# Mutating a nanobody against a DUF1413 domain-containing protein

The target was a DUF1413 domain-containing protein from Coriobacteriia.

Target sequence: MNHAKWLEQARQYLDTNVKVGQTFECKSLFPEHKWNQLTRGERISFGQYFANEVKEGRIPGVIRIDRAKNNHSIYKKDN

Starting nanobody, numbered sequentially along the chain: QLQLVESGGGLVQPGGSLRLSCEASGFTVDDYGMGWYRQAPGKQRELVAFITLFDNTKYADSVKGRFTISRDNAKNTVYLQMNSLRPEDTAIYYCAKKTPFGDDVRDLSSAYWGKGTPVTVSS

The predicted pose of the binder on its target:
């Protein structure tokens, strides 16, 4: 799995299809069939990668607003 | 070395159809976000259609349901199928490659542009 390529898809989707004020989960940024091709370990690994990119400010306009009981993060596009 | 060549523009009557093609060289179209933009005389260039790396699509509200963006990786080409054309669709249409980690797809500063192909919808 190529994290950088998947992050670029996520950024493009955020720019094109997610409105300011919308909340989302990491998996929502991908076509369902693409996300379903990943193993569980790959989904966890990318989710951690994405969370770190948000934490480090490298995905502008995205904040984490909640961490679900099963480590499932909820994000918001705030600008 | 990068090149985007648009074709398929022309004069068409209202209600007609055109298919624009954007042939790329120097890169592979399925490795980048790709878009069609247009600029009418006296107006700013605007997004028409965008396709993400994984084939999510976005359309301007004014063209939704009438236009379709697609790509053919074997031909390294992106298409814009334009149906039910209207006089207000008259513009120069540009193909663009978005750079990785670019700004909003509506932000024109981070894109590599083709030369454009003119489309005129007129009786």
């Amino acid at each position: 799995m190529n994290h950088a390529k998947w992050l670029e898809q996520a950024r493009q989707y955020l720019d094109t299809n997610v409105k300011v004020g919308q909340t989302f989960e990491c998996k929502s940024l991908f076509p369902e069939h693409k996300w379903n091709q990943l193993t569980r370990g790959e989904r966890i690994s990318f989710g951690q990668y994405f969370a770190n990119e948000v934490k480090e400010g490298r995905i502008p306009g995205v904040i984490r607003i909640d961490r679900a009981k099963n480590n499932h993060s909820i994000y918001k596009k705030d600008n | 070395q990068l090149q985007l060549v648009e074709s398929g523009g022309g004069l068409v009557q209202p209600g007609g159809s055109l298919r624009l093609s954007c042939e790329a060289s120097g890169f592979t179209v399925d490795d980048y976000g790709m878009g069609w933009y247009r600029q009418a005389p006296g107006k700013q260039r605007e997004l028409v259609a965008f396709i993400t790396l994984f084939d999510n699509t976005k359309y301007a509200d004014s063209v939704k349901g009438r236009f379709t963006i697609s790509r053919d990786n074997a031909k390294n080409t992106v298409y814009l199928q334009m149906n039910s054309l209207r006089p207000e669709d008259t513009a120069i249409y540009y193909c663009a490659k978005k750079t990785p980690f670019g700004d909003d797809v509506r932000d024109l500063s981070s894109a590599y542009w083709g030369k454009g192909t003119p489309v005129t919808v007129s009786s």

All structures and binding effects described here were predicted by computation, and none should be taken as an experimental result.

## CDR3 and Gly33 of CDR1

The first variant made two mutations in the binder's CDR3, G102S and V105P. In the starting design, which served as the template, Gly102 grazed the target's Arg11 and Val105 rested against its Thr16. The variant ranked far worse and could not be placed reliably on the target. Both mutations restrict the backbone and may have altered the loop's shape, but their effects could not be separated here.

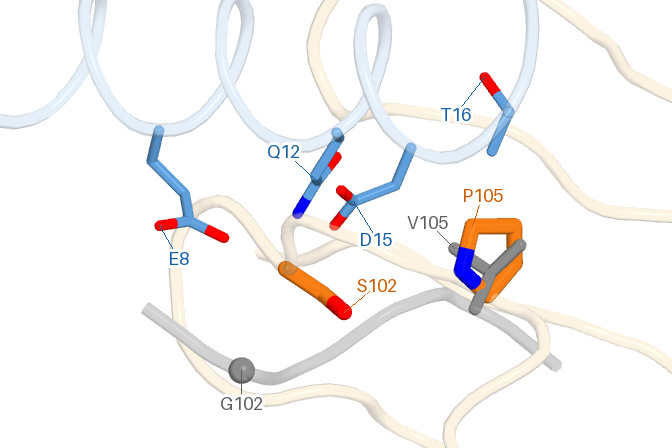
G102S and V105P are overlaid on the template's pose, with old side chains in gray, new ones in orange, and target Glu8, Gln12, Asp15 and Thr16 in blue. In every panel, a dashed line is a polar contact in that particular model; the text follows the consensus of the predictions, so the two can differ.

P100L replaced the CDR3 proline that lay against Glu8 on a target helix. The modelled interface deteriorated sharply, leaving no dependable pose. Proline's ring limits backbone rotation, so it may have helped to hold this particular version of the loop in shape.

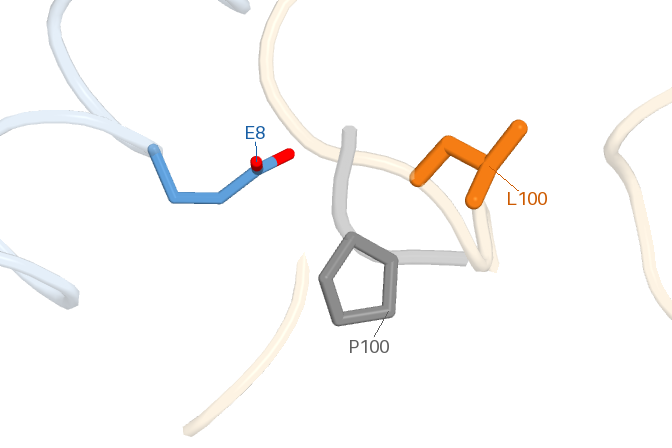
P100L is shown on the template's pose beside target Glu8.

G33A in CDR1 was combined with G102S, changing glycines that made only glancing contact with target Gln12 and Arg11, respectively. The pair was predicted to impair binding severely, and its position on the target was uncertain. Such light contacts did not explain the loss, although glycine can matter simply by leaving room or allowing a tight turn.

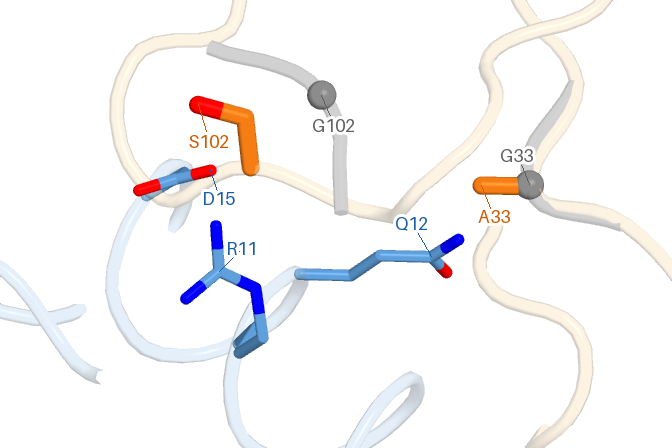
G33A and G102S are superimposed on the template's pose with target Arg11, Gln12 and Asp15.

F101S exchanged a large aromatic side chain in CDR3 for a small polar one. Phe101 had formed a backbone hydrogen bond with target Glu8. This variant ranked worse and gave no trustworthy pose. Serine has the same backbone groups as phenylalanine, so any effect on that bond was presumably indirect, perhaps through the loop's conformation.

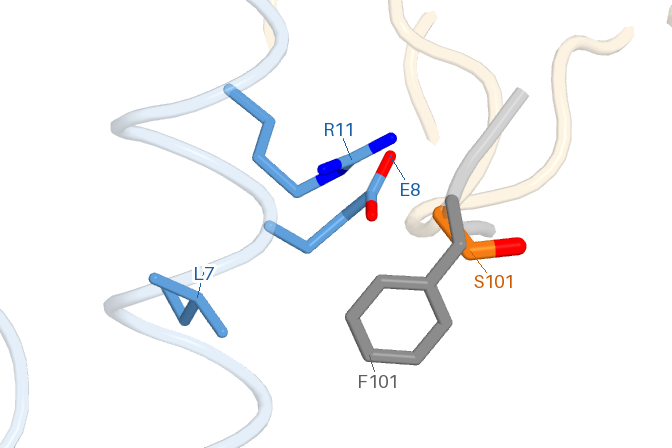
F101S is drawn on the template's pose near target Leu7, Glu8 and Arg11.

G102S was then made alone, at the glycine that brushed target Arg11. It ranked far worse, with no reliable placement. This mutation was therefore enough to cause a large loss, and the earlier pairs containing it said little about V105P or G33A. The loop probably needed either the backbone angles open to glycine or the space left by its lack of a side chain.

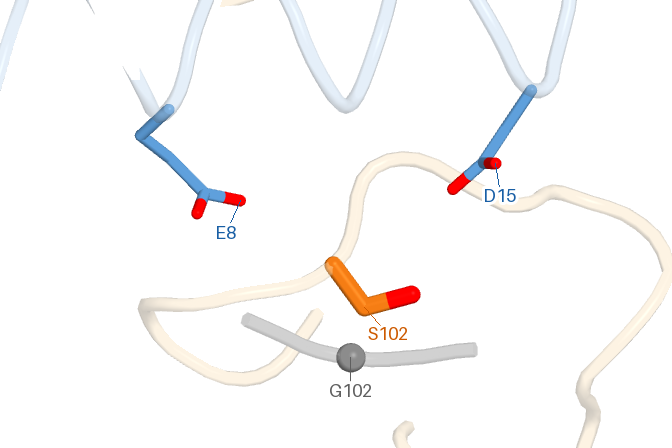
G102S is overlaid on the template's pose with target Glu8 and Asp15.

## The CDR2 face

F50Y and F54Y each added a hydroxyl to a CDR2 ring. Phe50 had leaned on target Gln12 and Thr16, while Phe54 nestled among target Trp6, Gln9, Phe30, Pro31 and Lys34 and made a backbone hydrogen bond with Gln9. The modelled interface deteriorated greatly, and no clear pose emerged. A hydroxyl is costly to bury without a partner, which could have mattered at either position.

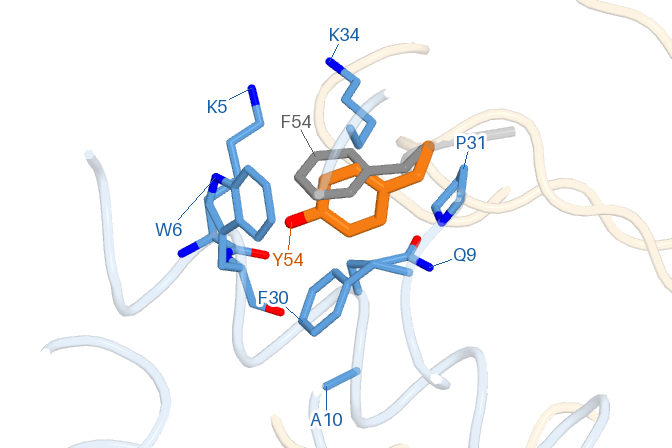
F54Y is shown on the template's pose among target Lys5, Trp6, Gln9, Phe30, Pro31 and Lys34.

Also in CDR2, L53H was paired with K58N. Leu53 had covered target Glu8 and Gln9 and formed a backbone hydrogen bond with Gln12, and Lys58 had lain against target Thr16. These mutations were predicted to impair binding, and the new contacts could not be established. A polar ring in place of leucine, or a short amide in place of lysine, may have fitted the helix less closely.

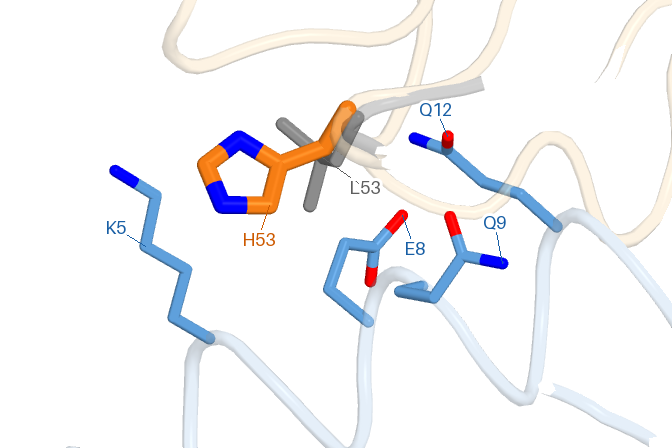
L53H is superimposed on the template's pose beside target Lys5, Glu8, Gln9 and Gln12.

## The CDR loops along the target helix

The next variant combined F101S with D103S in CDR3. Phe101 had its backbone hydrogen bond with target Glu8, and Asp103 lay just within reach of target Asp15. The variant ranked better and became the template, carrying both serines forward.

Ser101 made no consistent contact with the target, Ser103 still only skimmed Asp15, and the binder's Leu53 gained a contact with target Lys5. Because F101S alone had ranked worse, the benefit pointed to D103S, at least alongside Ser101. A plausible reason was the removal of a negative charge near the target's acidic Asp15.

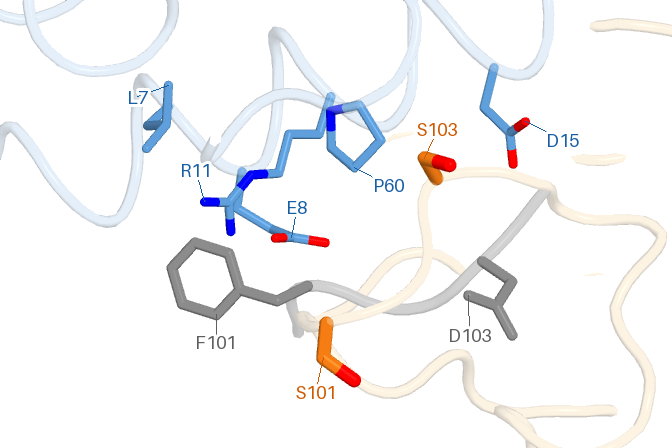
F101S and D103S appear with target Leu7, Glu8, Arg11, Asp15 and Pro60.

F54R and N56R introduced two arginines into CDR2. In the new template, Phe54 touched target Lys5 as well as its earlier neighbors, while Asn56 hydrogen-bonded to target Gln9 and rested on Tyr13 and Pro31. Binding was predicted to be greatly impaired, and the pose was unresolved. Long, positively charged side chains probably suited this partly aromatic, lysine-flanked surface poorly, though neither mutation could be blamed individually.

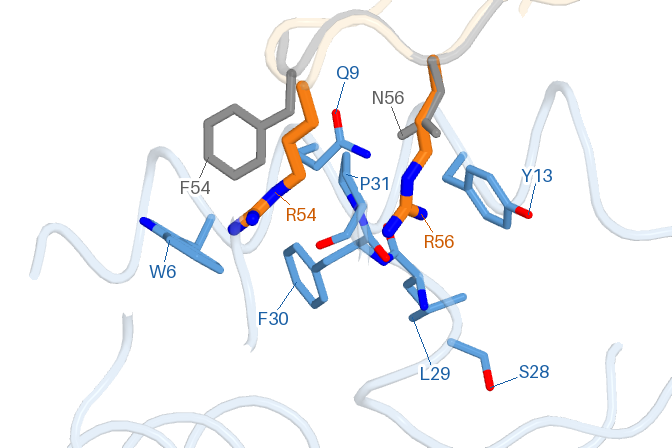
F54R and N56R are drawn on the template's pose with target Trp6, Gln9, Tyr13, Phe30 and Pro31.

D30E in CDR1 was made together with P100L in CDR3. Asp30 had only a marginal contact with target Lys5, and Pro100 still sat against target Glu8. The variant ranked about the same, so the template was kept. Glu30 had no persistent target contact, and Leu100 merely grazed Glu8. Since P100L had been very damaging in the starting design, its cost evidently depended on context. Either the new CDR3 serines or D30E might have made it tolerable.

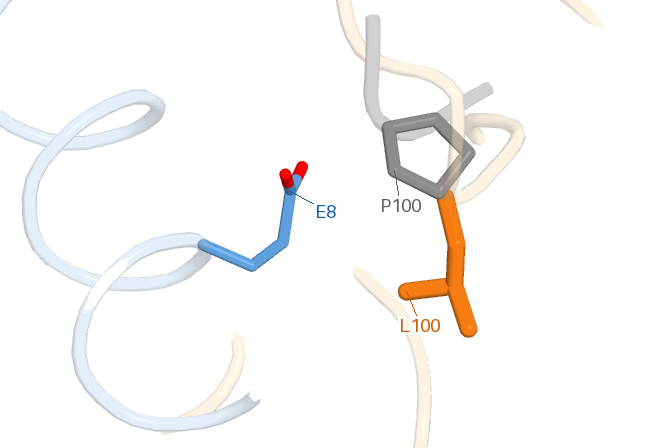
P100L is shown next to target Glu8.

V105Y put an aromatic ring at a CDR3 position where valine fitted against target Asp15 and Thr16 and now formed a backbone hydrogen bond with Asp15. The modelled interface deteriorated markedly, and the binder had no well-defined position. Tyrosine may have been too large to let the backbone approach the helix.

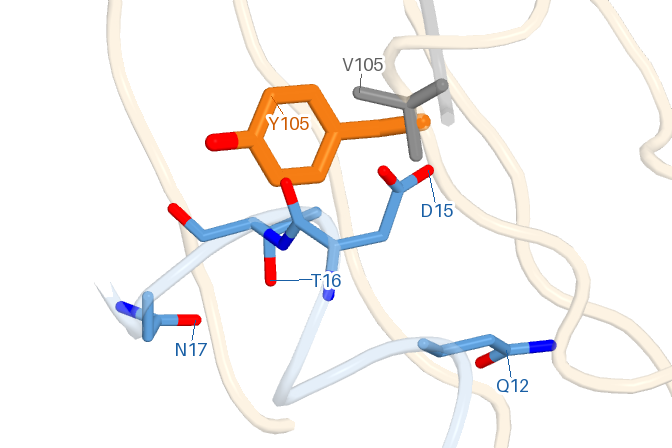
V105Y is overlaid on the template's pose near target Gln12, Asp15, Thr16 and Asn17.

## The aromatic positions of CDR2

F50H and F54H replaced both the ring lying on target Gln12 and Thr16 and the ring lodged between the helix and the target's Phe30 and Pro31. This variant ranked far worse and yielded no convincing pose. Histidine is flat and aromatic, but its smaller size and greater polarity may have weakened the packing at one or both sites.

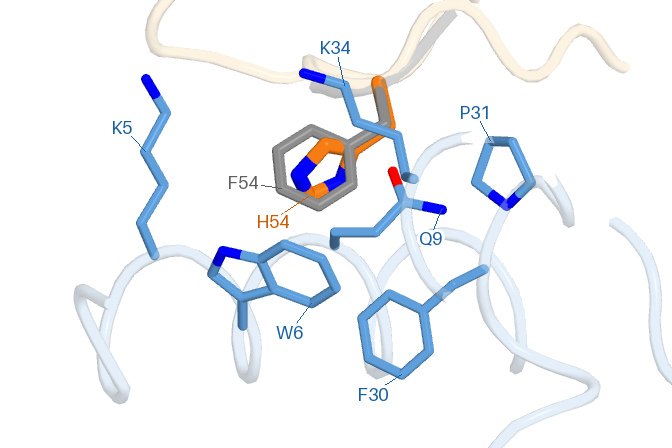
F54H is superimposed on the template's pose among target Lys5, Trp6, Gln9, Phe30, Pro31 and Lys34.

F54Q changed only the phenylalanine surrounded by target Lys5, Trp6, Gln9, Phe30, Pro31 and Lys34. It was predicted to impair binding severely, with no secure placement on the target. A flexible amide was probably a poor substitute for a broad nonpolar face against tryptophan, phenylalanine and proline.

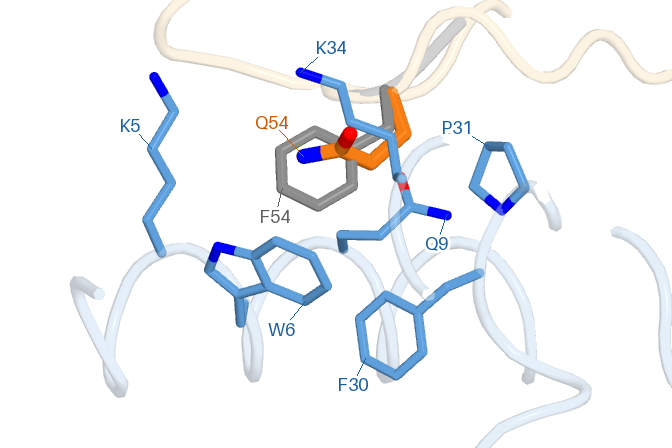
F54Q is drawn on the template's pose with target Lys5, Trp6, Gln9, Phe30, Pro31 and Lys34.

F54H alone altered the ring in that same pocket while leaving the binder's Phe50 intact. It ranked far worse, and its contacts were uncertain. This mutation could thus have accounted for the earlier double histidine result, leaving the effect of F50H unknown. Every replacement tried at position 54 was more polar than phenylalanine, which suggested that the pocket favored a hydrophobic ring.

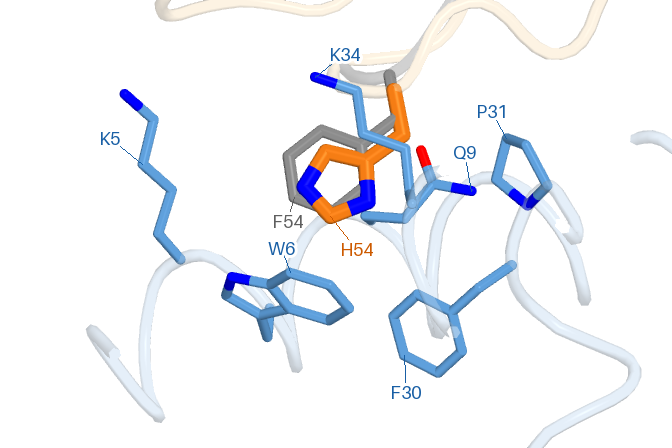
F54H appears among target Lys5, Trp6, Gln9, Phe30, Pro31 and Lys34.

## Compact residues in CDR3 and CDR1

P100R and V105I enlarged two CDR3 residues, the proline beside target Glu8 and the valine against target Asp15 and Thr16. A large deterioration of the modelled interface followed, without a dependable pose. Arginine could in principle have paired with Glu8, but no such benefit was apparent. A change in loop shape or crowding by isoleucine was possible, and the variant did not distinguish between them.

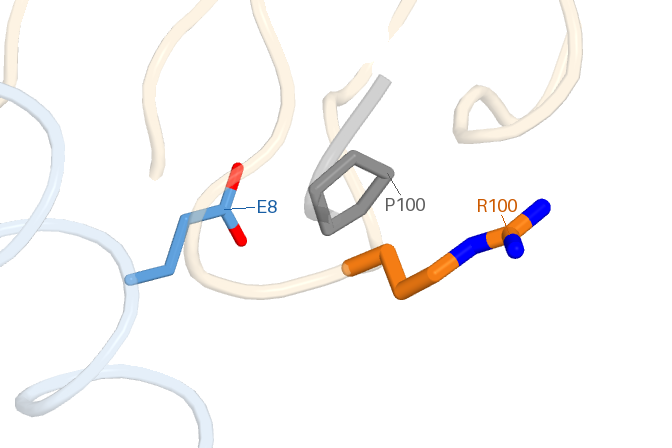
P100R is shown beside target Glu8.

G33Q added a long polar side chain in CDR1, where glycine had only skimmed target Gln12. The variant ranked far worse and could not be positioned with confidence. There may have been too little room for glutamine between the binder's backbone and the target helix.

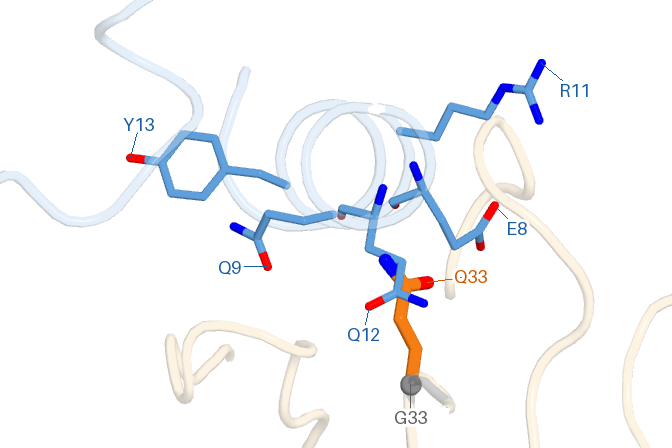
G33Q is overlaid on the template's pose with target Glu8, Gln9, Arg11, Gln12 and Tyr13.

G33S placed a much smaller side chain at the same glycine next to target Gln12. It too was predicted to impair binding greatly, and no settled pose was found. That even serine was so costly suggested a need for glycine itself, whether for its minimal size or its backbone freedom.

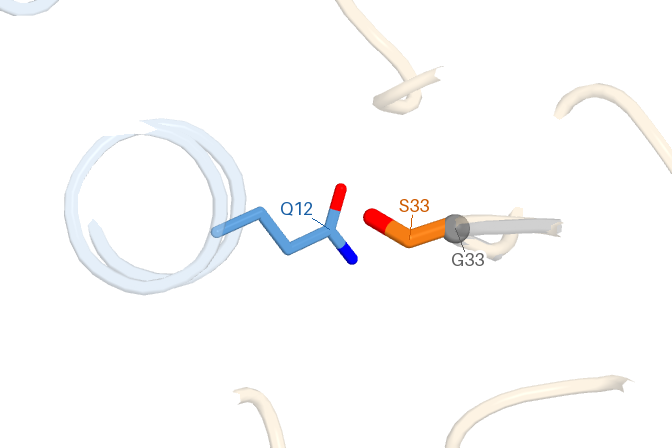
G33S is drawn on the template's pose next to target Gln12.

## Polar side chains in CDR2 and CDR3

N56I substituted a branched hydrocarbon for the CDR2 amide that hydrogen-bonded to target Gln9 and touched Tyr13 and Pro31. The variant ranked worse. Ile56 kept the contacts with Tyr13 and Pro31 and also reached target Phe30, but the bond to Gln9 was gone. The added nonpolar contact apparently did not make up for that polar interaction.

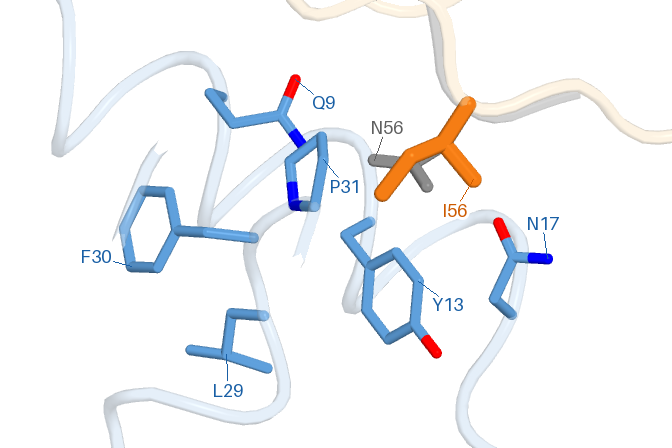
N56I appears with target Gln9, Tyr13, Asn17, Leu29, Phe30 and Pro31.

D104S changed a CDR3 aspartate whose side chain lay close to target Asp15. The modelled interface improved greatly, and this variant became the template. Ser104 formed a hydrogen bond with Asp15. The likely explanation was twofold: the mutation removed repulsion between neighboring carboxylates, and it supplied a hydroxyl that could donate a hydrogen bond to the one that remained.

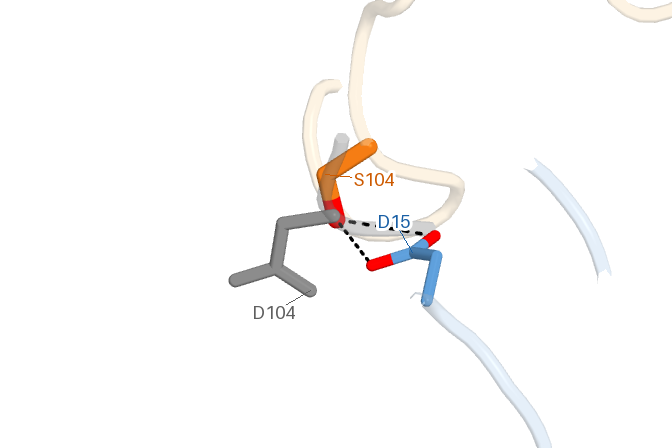
D104S is shown beside target Asp15.

## The whole interface

The best design carried F101S, D103S and D104S. It ranked far better than the starting nanobody, and its interface was predicted with confidence.

Its sequence was: QLQLVESGGGLVQPGGSLRLSCEASGFTVDDYGMGWYRQAPGKQRELVAFITLFDNTKYADSVKGRFTISRDNAKNTVYLQMNSLRPEDTAIYYCAKKTPSGSSVRDLSSAYWGKGTPVTVSS

The modelled complex retained the original CDR2 contacts. It also showed salt bridges from binder Asp31 to target Lys5 and from binder Lys98 to target Glu8, along with a backbone hydrogen bond between binder Thr57 and target Asn17. None of these binder residues had been mutated, which suggested that the CDR3 changes had subtly altered how the nanobody sat on the helix.

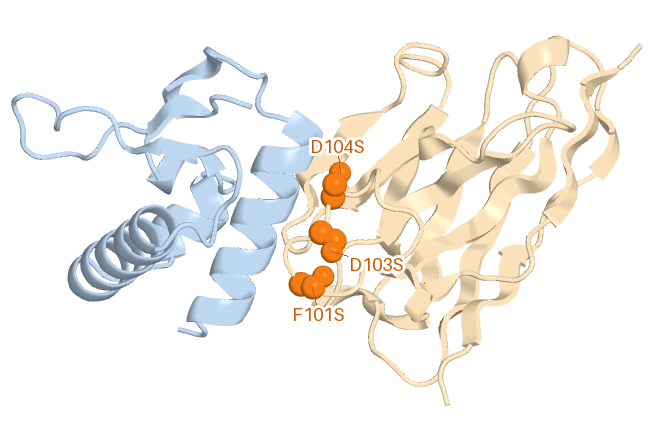
The whole complex is shown with the target in pale blue, the binder in pale orange, and the side chains changed by F101S, D103S and D104S as orange spheres.

The predictions favored a binder that gripped the target's helix from Lys5 to Asn17, and the loop at Phe30 and Pro31, largely through CDR2. The clearest preferences there were a nonpolar phenylalanine at binder position 54 and an asparagine at 56 that could hydrogen-bond to target Gln9. The binder's Phe50, Thr52, Leu53 and Lys58 completed this face, although none was tested alone.

Near target Asp15, the predictions favored small, neutral, polar residues at binder positions 103 and 104, followed by a compact valine at 105. Glycine was preferred at 33 and 102 despite its slight contacts, while the effects of changing 100 and 101 depended on the accompanying sequence. The features to avoid were polar or charged replacements for Phe54, side chains at either glycine, a bulky ring at 105, and acidic residues facing the target's Asp15.